Side-chain swaps in a minibinder against an AraC family regulator

The target was an AraC family transcriptional regulator from Pasteurellaceae.

Target sequence: MARFFVTSPHREGGQAQFIEQPLPRKTSNENINQLLDYLRENLQSPHSVNELATRLAMSRSTFTRHFRKATGMSVAQWLIETRLQKGRDLLESSQLTIENIAEQIGFKSAVGFRQHFLKKHQISPKAWRKQFSIRSS

Starting minibinder: SDDEDDTEGLSDSEQLSRYFLGYVAAALEYAPIEVGDGADAERIVARYLRQALREFLEFRRRFLRERRAQ

Predicted starting complex, target first:
Amino acid sequence: MARFFVTSPHREGGQAQFIEQPLPRKTSNENINQLLDYLRENLQSPHSVNELATRLAMSRSTFTRHFRKATGMSVAQWLIETRLQKGRDLLESSQLTIENIAEQIGFKSAVGFRQHFLKKHQISPKAWRKQFSIRSS
Amino acid sequence: SDDEDDTEGLSDSEQLSRYFLGYVAAALEYAPIEVGDGADAERIVARYLRQALREFLEFRRRFLRERRAQ
Repeated sequence: MARFFVTSPHREGGQAQFIEQPLPRKTSNENINQLLDYLRENLQSPHSVNELATRLAMSRSTFTRHFRKATGMSVAQWLIETRLQKGRDLLESSQLTIENIAEQIGFKSAVGFRQHFLKKHQISPKAWRKQFSIRSS
Repeated sequence: SDDEDDTEGLSDSEQLSRYFLGYVAAALEYAPIEVGDGADAERIVARYLRQALREFLEFRRRFLRERRAQ
């Protein structure tokens, strides 16, 4: 915690706000694992490969190579899959609308959320809630 | 709204249009994450949209085949 006395980049803040430091002496897998924890806690926020590579003081190509080696998938694939998992959880545990769930978990649109959910689970988010939310009441 | 799950009364063309929008929307969830700069952005977006179009056309062939078999 103490090593982050400089505040996070504001949004698309200039490079001058980002203090370059030697990244942790941990292996690239350990750096990626810490990044995954950060992403899980910040799924709603927009993320990009360039932003994340900059956070780890890596070039884009180095970052994407290490991320795929550690996770078996691209950043985009990982984010979509992780957001879908949280969306499934919210379908089961809440009465939020599909639109509100999509926004809350970081999808750009409910249509995109529905399509990815259907591809992953073979049924719609509405159908999933109908089938599994009944068990929790 | 959840009317998109209800296809009763929609023509094949109307259903296919809704499905197409879904494939595009799904691709656009990927592209912004992968976009690097202006040059990379165009290439990356085009790649995801070409993939989405290919997947939709394969789905469309199956959709039409199944409807004619009924």

All structures and all effects on binding were predicted by computer, not measured.

The first design combined Asp5→Ala, Gly22→Ala, Glu29→Arg and Glu34→Met in the binder, and was predicted to be very harmful. No reliable binding pose emerged. In the starting complex, binder Glu29 lay against target Phe107, Lys108, Gly112 and His116 and hydrogen-bonded to the backbone of Lys108 and Ser109, while binder Glu34 formed a salt bridge with target Arg60. Removing both acids was a plausible cause, although the four swaps could not be separated. The starting sequence remained the baseline.

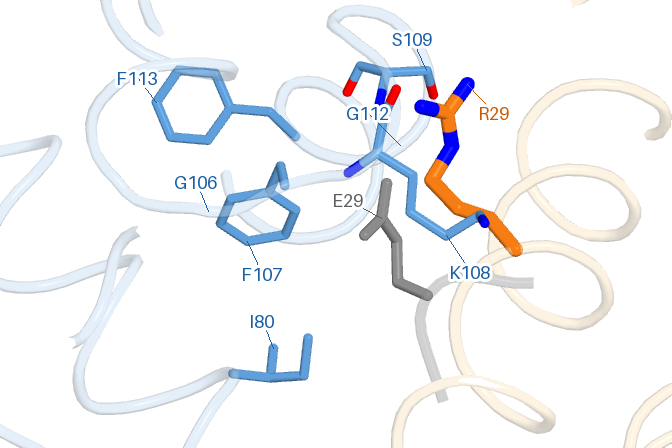
Glu29→Arg overlaid on the starting pose near target Phe107, Lys108 and Ser109, with the old side chain gray, the new one orange and target residues blue. In every panel, a dashed line is a polar contact in that particular model; the text goes by what most predictions agree on, which may be fewer bonds.

Next came Glu29→Asp alone, in the binder's first helix, which was expected to help. The shorter acid gave up the hydrogen bonds to the target backbone, kept its contact with Phe107 and hydrogen-bonded to target His116 instead. Elsewhere, binder Glu55 gained a salt bridge with target Lys119, and binder Pro32 eased away from target Lys108. Keeping the charge while finding a new partner may have been what suited the site. This design became the baseline.

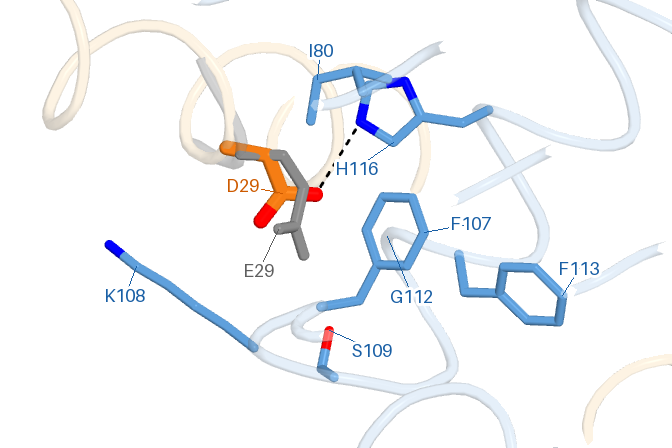
Glu29→Asp with target Phe107, Lys108, Ser109 and His116.

Swapping Glu34→Trp, Val35→Gln, Gly36→Glu and Glu55→Gln together was expected to hurt badly. Binder Glu34 had touched target Ala76 and hydrogen-bonded through its backbone to target Arg60, whereas Trp34 found no lasting partner. The neutral Gln55 only grazed target Lys119, so that salt bridge went too. Binder Tyr30 and Ile33 also lost contact with target Ala76 and Leu79, respectively. New contacts with target Ser48 and Lys126 evidently did not compensate, but no single swap could be blamed.

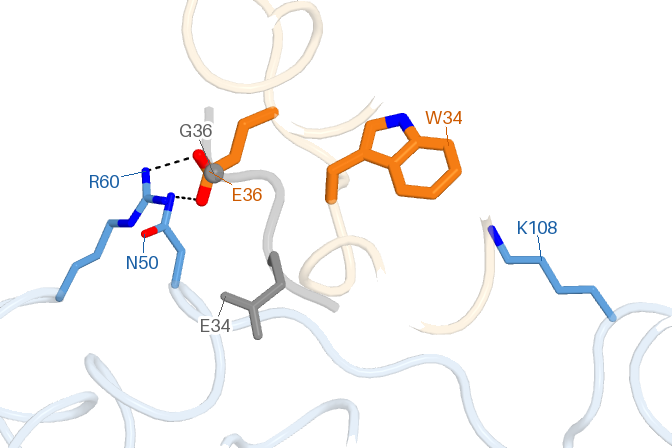
Glu34→Trp and Gly36→Glu near target Asn50, Arg60 and Lys108, with the old binder overlaid on the new pose.

With Asp29→His, the design was predicted to be strongly harmful. The aspartate had rested on target Phe107 and hydrogen-bonded to His116, but with histidine there was no credible docked arrangement. A bulkier, mostly uncharged ring was probably a poor substitute for a carboxylate among these hydrogen-bond donors.

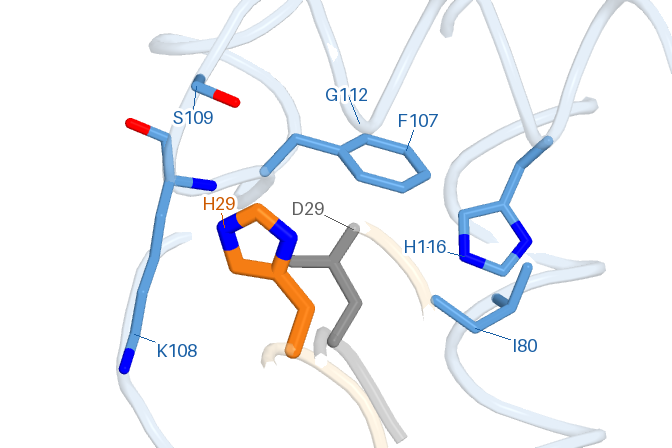
Asp29→His beside target Phe107, Lys108 and His116.

Another design carried Ala25→Arg, Glu34→Gln, Val35→Glu and Glu55→Asp, a set expected to hurt severely. It could not be placed on the target with confidence. The swaps affected binder Ala25, which had sat against target Val111, the stretch at binder positions 34 and 35 near target Arg60, and the acid paired with target Lys119. Any of these could have mattered.

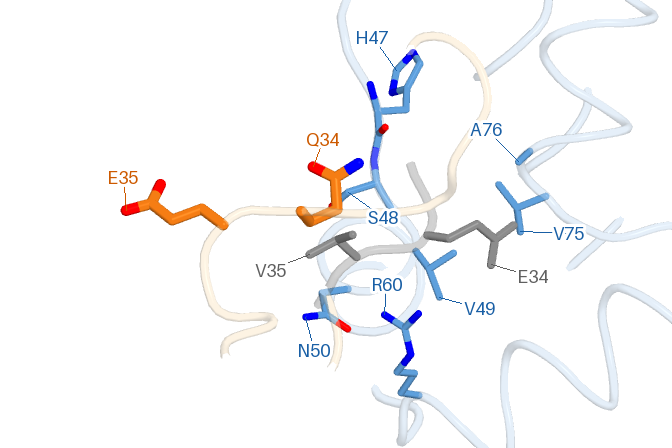
Glu34→Gln and Val35→Glu overlaid on the baseline pose near target Asn50, Arg60 and Ala76.

Tyr23→Phe, in the first helix, was predicted to be harmless. Both rings leaned on target Gln115, which suggested that the tyrosine hydroxyl added little. Binder Glu4 picked up a contact with target Lys126, but with no overall gain the baseline kept its tyrosine.

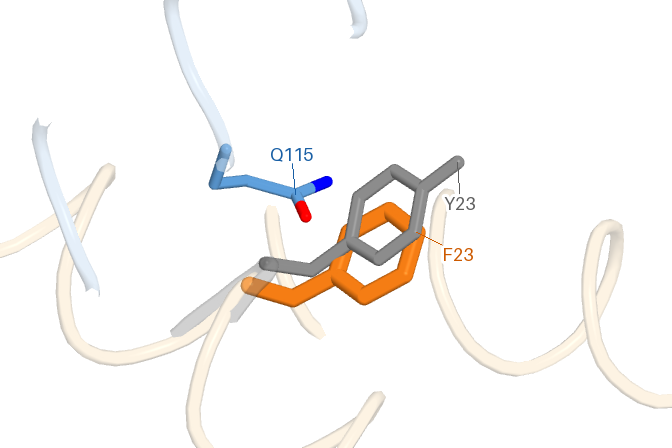
Tyr23→Phe next to target Gln115.

For Ala25→Tyr, the prediction was likewise neutral. Binder Ala25 had touched only target Val111, and the tyrosine kept that contact while also reaching Ser109. The position apparently had room for a large ring, but the extra contact brought no clear benefit and the swap was not kept.

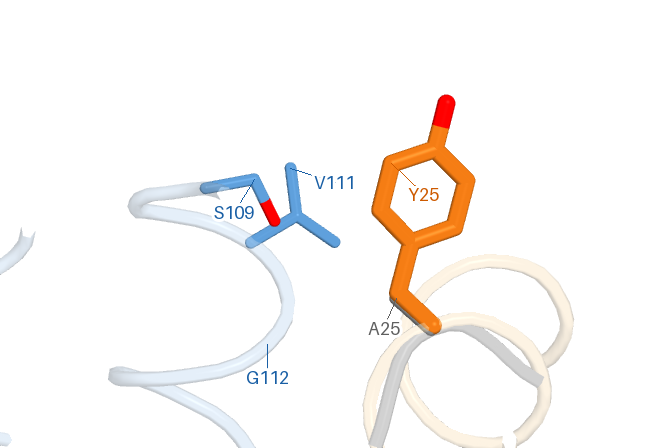
Ala25→Tyr with target Ser109, Val111 and Gly112.

One residue along, Ala26→Gly was expected to hurt. Binder Ala26 had nestled against target Gln115 and His116, with a backbone hydrogen bond to His116. Glycine preserved the hydrogen bond and lost the packing. The methyl group therefore seemed to fill a useful space, and glycine's poor helix propensity may have added to the cost.

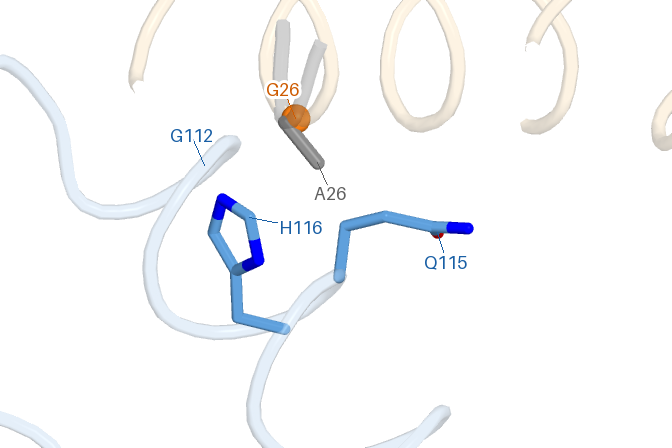
Ala26→Gly facing target Gly112, Gln115 and His116.

The Tyr30→Leu design was predicted to be harmless. Binder Tyr30 had covered target Ala76, Gln77, Ile80 and His116, and leucine reached all of these except Gln77. Binder Asp2 also came into contact with target Lys126. A medium-sized hydrophobic side chain appeared sufficient for this largely nonpolar patch, though it offered no advantage, and the baseline was unchanged.

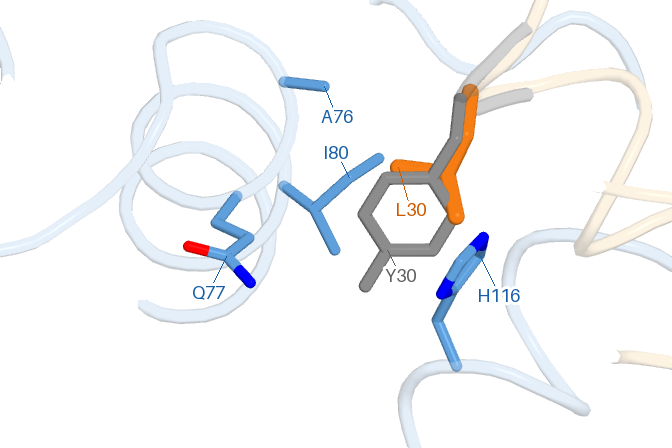
Tyr30→Leu against target Ala76, Gln77, Ile80 and His116.

Earlier in the same helix, Tyr19→Arg was predicted to be helpful. The tyrosine had made no persistent contact with the target, and the arginine only brushed target Gln115 and Leu118. A long, flexible side chain may have suited this exposed edge, but such light contacts did not really explain the gain. Arg19 was carried into the new baseline.

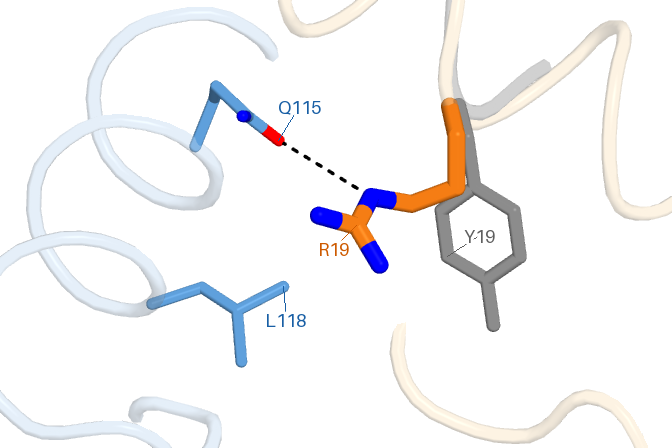
Tyr19→Arg near target Gln115 and Leu118.

Ala25→Ser, Tyr30→Lys, Gly36→Asn and Arg43→Glu, made together, were expected to do serious harm. No dependable pose was found. Of the original binder residues, Arg43 had no stable target contact, Gly36 skimmed target Asn50 and Arg60, and Ala25 touched target Val111. Tyr30 had the broadest footprint, so placing a charged lysine over target Ala76 and Ile80 was a reasonable suspect, though it was not tested alone.

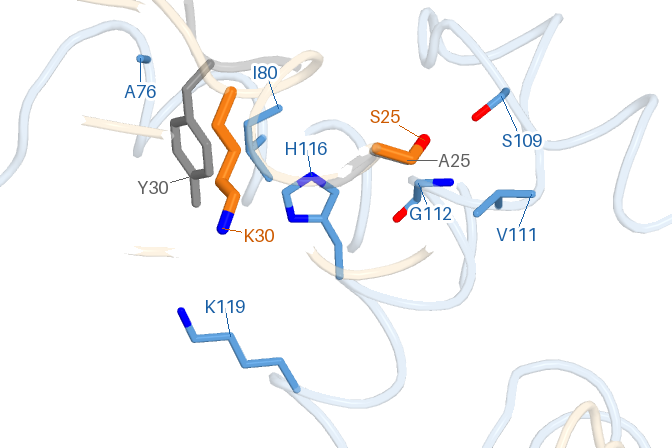
Tyr30→Lys and Ala25→Ser overlaid on the baseline pose near target Ala76, Ile80, Val111 and His116.

In the loop after the binder's first helix, Asp37→Val was predicted to be very harmful. The aspartate had no regular partner on the target, yet the valine design failed to settle into a convincing pose. The contacts did not account for this. Aspartate often stabilizes turns and helix starts, so a branched hydrophobic residue might have disturbed the binder's own shape.

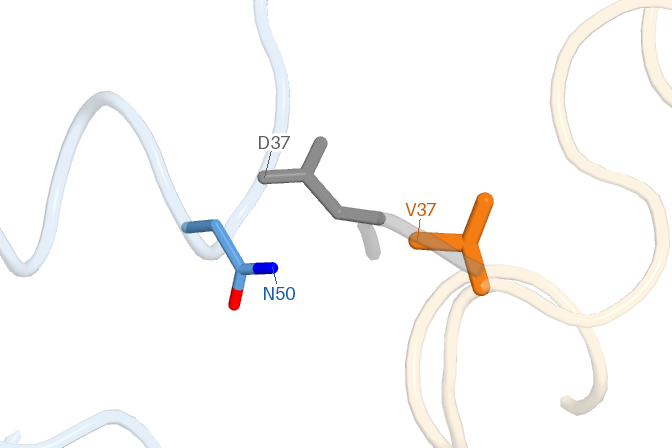
Asp37→Val overlaid on the baseline pose, with target Asn50.

Asp29→Glu restored the original residue and was expected to make little difference. The binder traded its hydrogen bond to target His116 for bonds to the backbone of Lys108 and Ser109, while contacting Phe107, Lys108 and His116. Binder Asp2 also ended up close to the like-charged target Glu99. With Arg19 present, either acid seemed to serve, so aspartate's earlier advantage did not look general. The baseline retained Asp29.

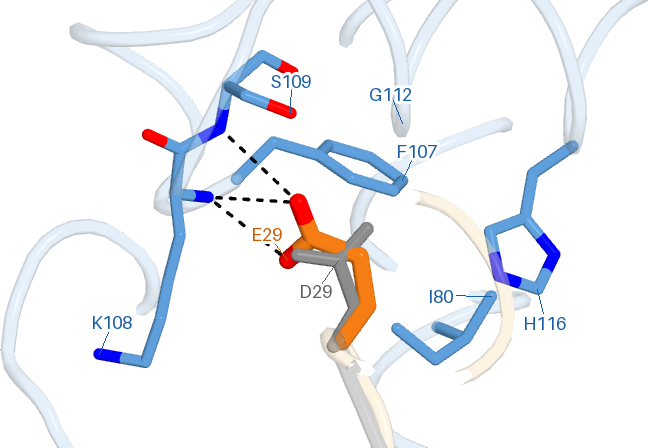
Asp29→Glu with target Phe107, Lys108, Ser109 and His116.

Tyr30→Leu was then tried on the baseline containing Arg19, and again was predicted to be harmless. As before, leucine held on to target Ala76, Ile80 and His116 and dropped Gln77. This supported the idea that the aromatic ring was dispensable, but the swap was not adopted here.

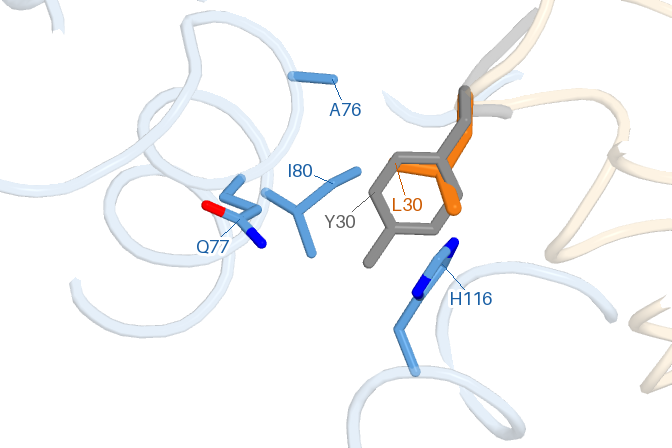
Tyr30→Leu beside target Ala76, Gln77, Ile80 and His116.

Near the end of the first helix, Ile33→Phe was expected to hurt. Binder Ile33 had packed against target Ala76 and Leu79, and its backbone had hydrogen-bonded to the backbone of target Val49. Phenylalanine touched more of the target, adding His47, Val49 and Val75, but that hydrogen bond disappeared. The larger ring may have pushed the main chain out of position. Neither the broader packing nor a new salt bridge from binder Asp2 to target Arg129 made up the loss.

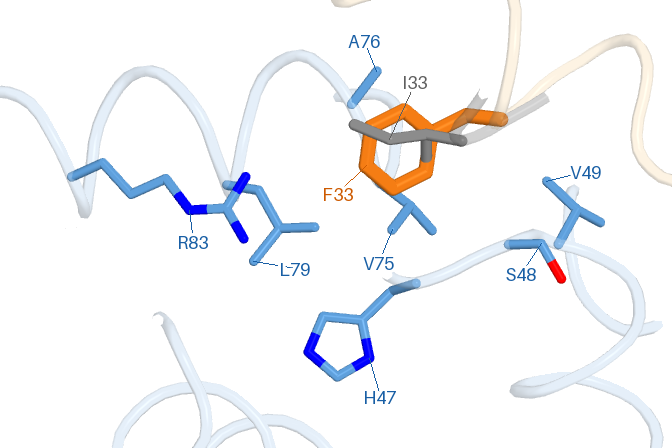
Ile33→Phe among target His47, Val49, Val75, Ala76 and Leu79.

A design combining Asp29→Glu, Tyr30→Leu, Pro32→Ala and Tyr48→Asn was predicted to be helpful. Binder Glu29 regained its hydrogen bonds to the backbone of target Lys108 and Ser109, and Leu30 sat on target Ala76 and His116. Binder Ala32 packed against target Lys108, which the proline had only grazed. In the second helix, binder Asn48 lacked the tyrosine's faint contact with target Ala76, while at the N-terminus binder Asp2 gained a hydrogen bond to the backbone of target Ile98.

The swaps at 29 and 30 had each been neutral alone on this baseline, which pointed to the other two or to the combination. Replacing proline could have relaxed the helix, but that was not isolated. All four swaps entered the baseline.

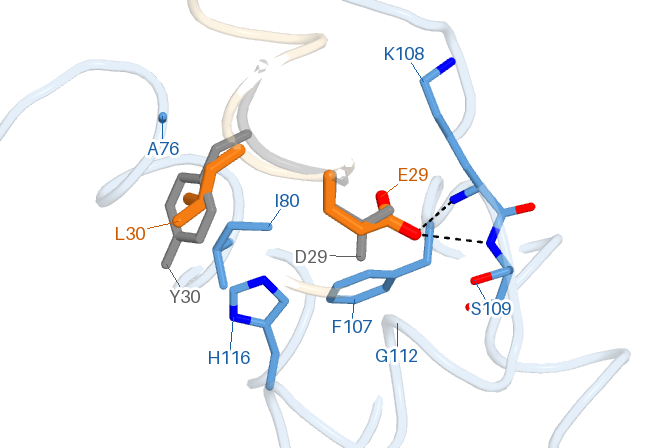
Asp29→Glu and Tyr30→Leu with target Ala76, Phe107, Lys108, Ser109 and His116.

Glu29→Trp was expected to hurt greatly. The glutamate had fitted against target Phe107, Lys108 and His116, whereas tryptophan left the binder without a trustworthy pose. An indole is much larger and cannot accept the backbone hydrogen bonds that a carboxylate can. As with histidine, the result suggested that this site needed a compact acid.

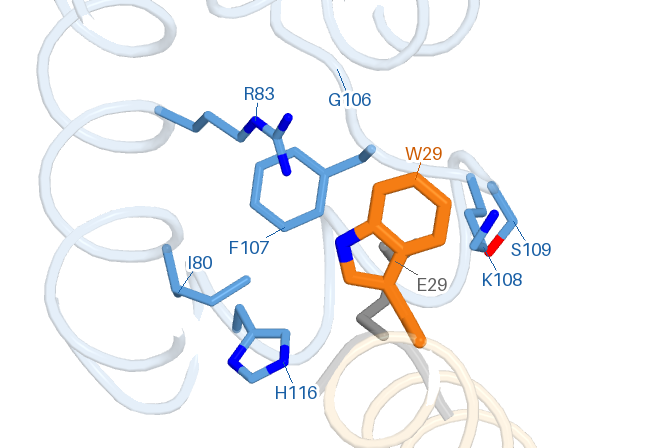
Glu29→Trp overlaid on the baseline pose near target Phe107, Lys108, Ser109 and His116.

In the binder's N-terminal loop, Asp6→Ser was predicted to be harmless. The aspartate had only glanced off target Lys126, and serine made no sustained contact. Binder Asp2 also lost its hold on target Ile98, with no clear penalty, so these tail contacts seemed peripheral. The swap was not retained.

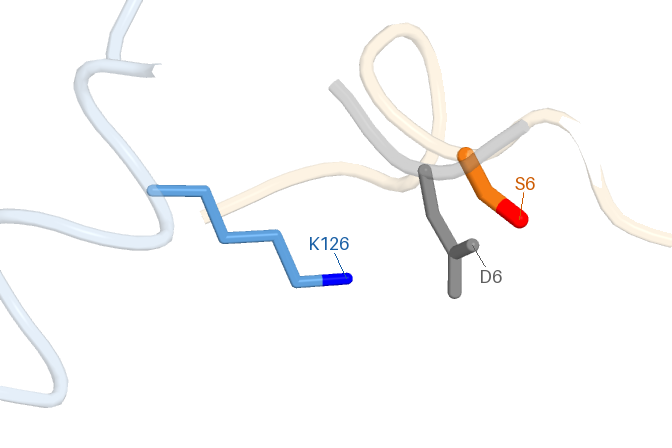
Asp6→Ser near target Lys126.

The best design overall was therefore the baseline carrying Tyr19→Arg, Tyr30→Leu, Pro32→Ala and Tyr48→Asn, with position 29 back at glutamate. It was predicted to bind far better than the start, with a confidently modelled interface.

Final minibinder: SDDEDDTEGLSDSEQLSRRFLGYVAAALELAAIEVGDGADAERIVARNLRQALREFLEFRRRFLRERRAQ

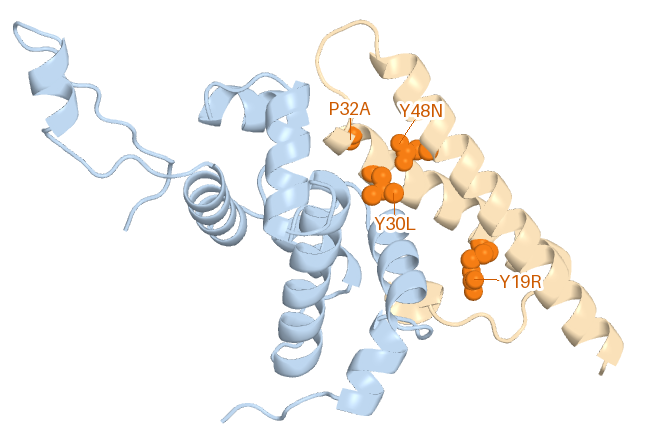
The whole final complex, with the target pale blue, the binder pale orange and side chains that differ from the start as orange spheres.

For this target, the predictions favored an interface carried mainly by the binder's first helix. They favored an acid, Glu or Asp, at binder position 29 beside target Phe107, Lys108 and His116, and alanine over glycine at 26 against target Gln115 and His116. Position 30 accepted a hydrophobic Leu or Tyr over target Ala76. Position 33 preferred isoleucine, which in the final model packed on target Val75, Ala76, Leu79 and Ile80 while keeping its backbone bond to Val49. At the edge, Arg19 near target Leu118 was favored, and binder positions 23 and 25 tolerated the aromatic swaps tried.

The best model also kept binder Glu34 by target Arg60, binder Glu55 paired with target Lys119, and binder Glu4 and Asp5 paired with target Arg114, although none was tested by a single swap. The predictions argued against His or Trp at binder position 29, Gly at 26, Phe at 33 and Val in place of the loop's Asp37. Arg29 and Lys30 appeared only in heavily penalized combinations, so they remained suspects without individual evidence against them.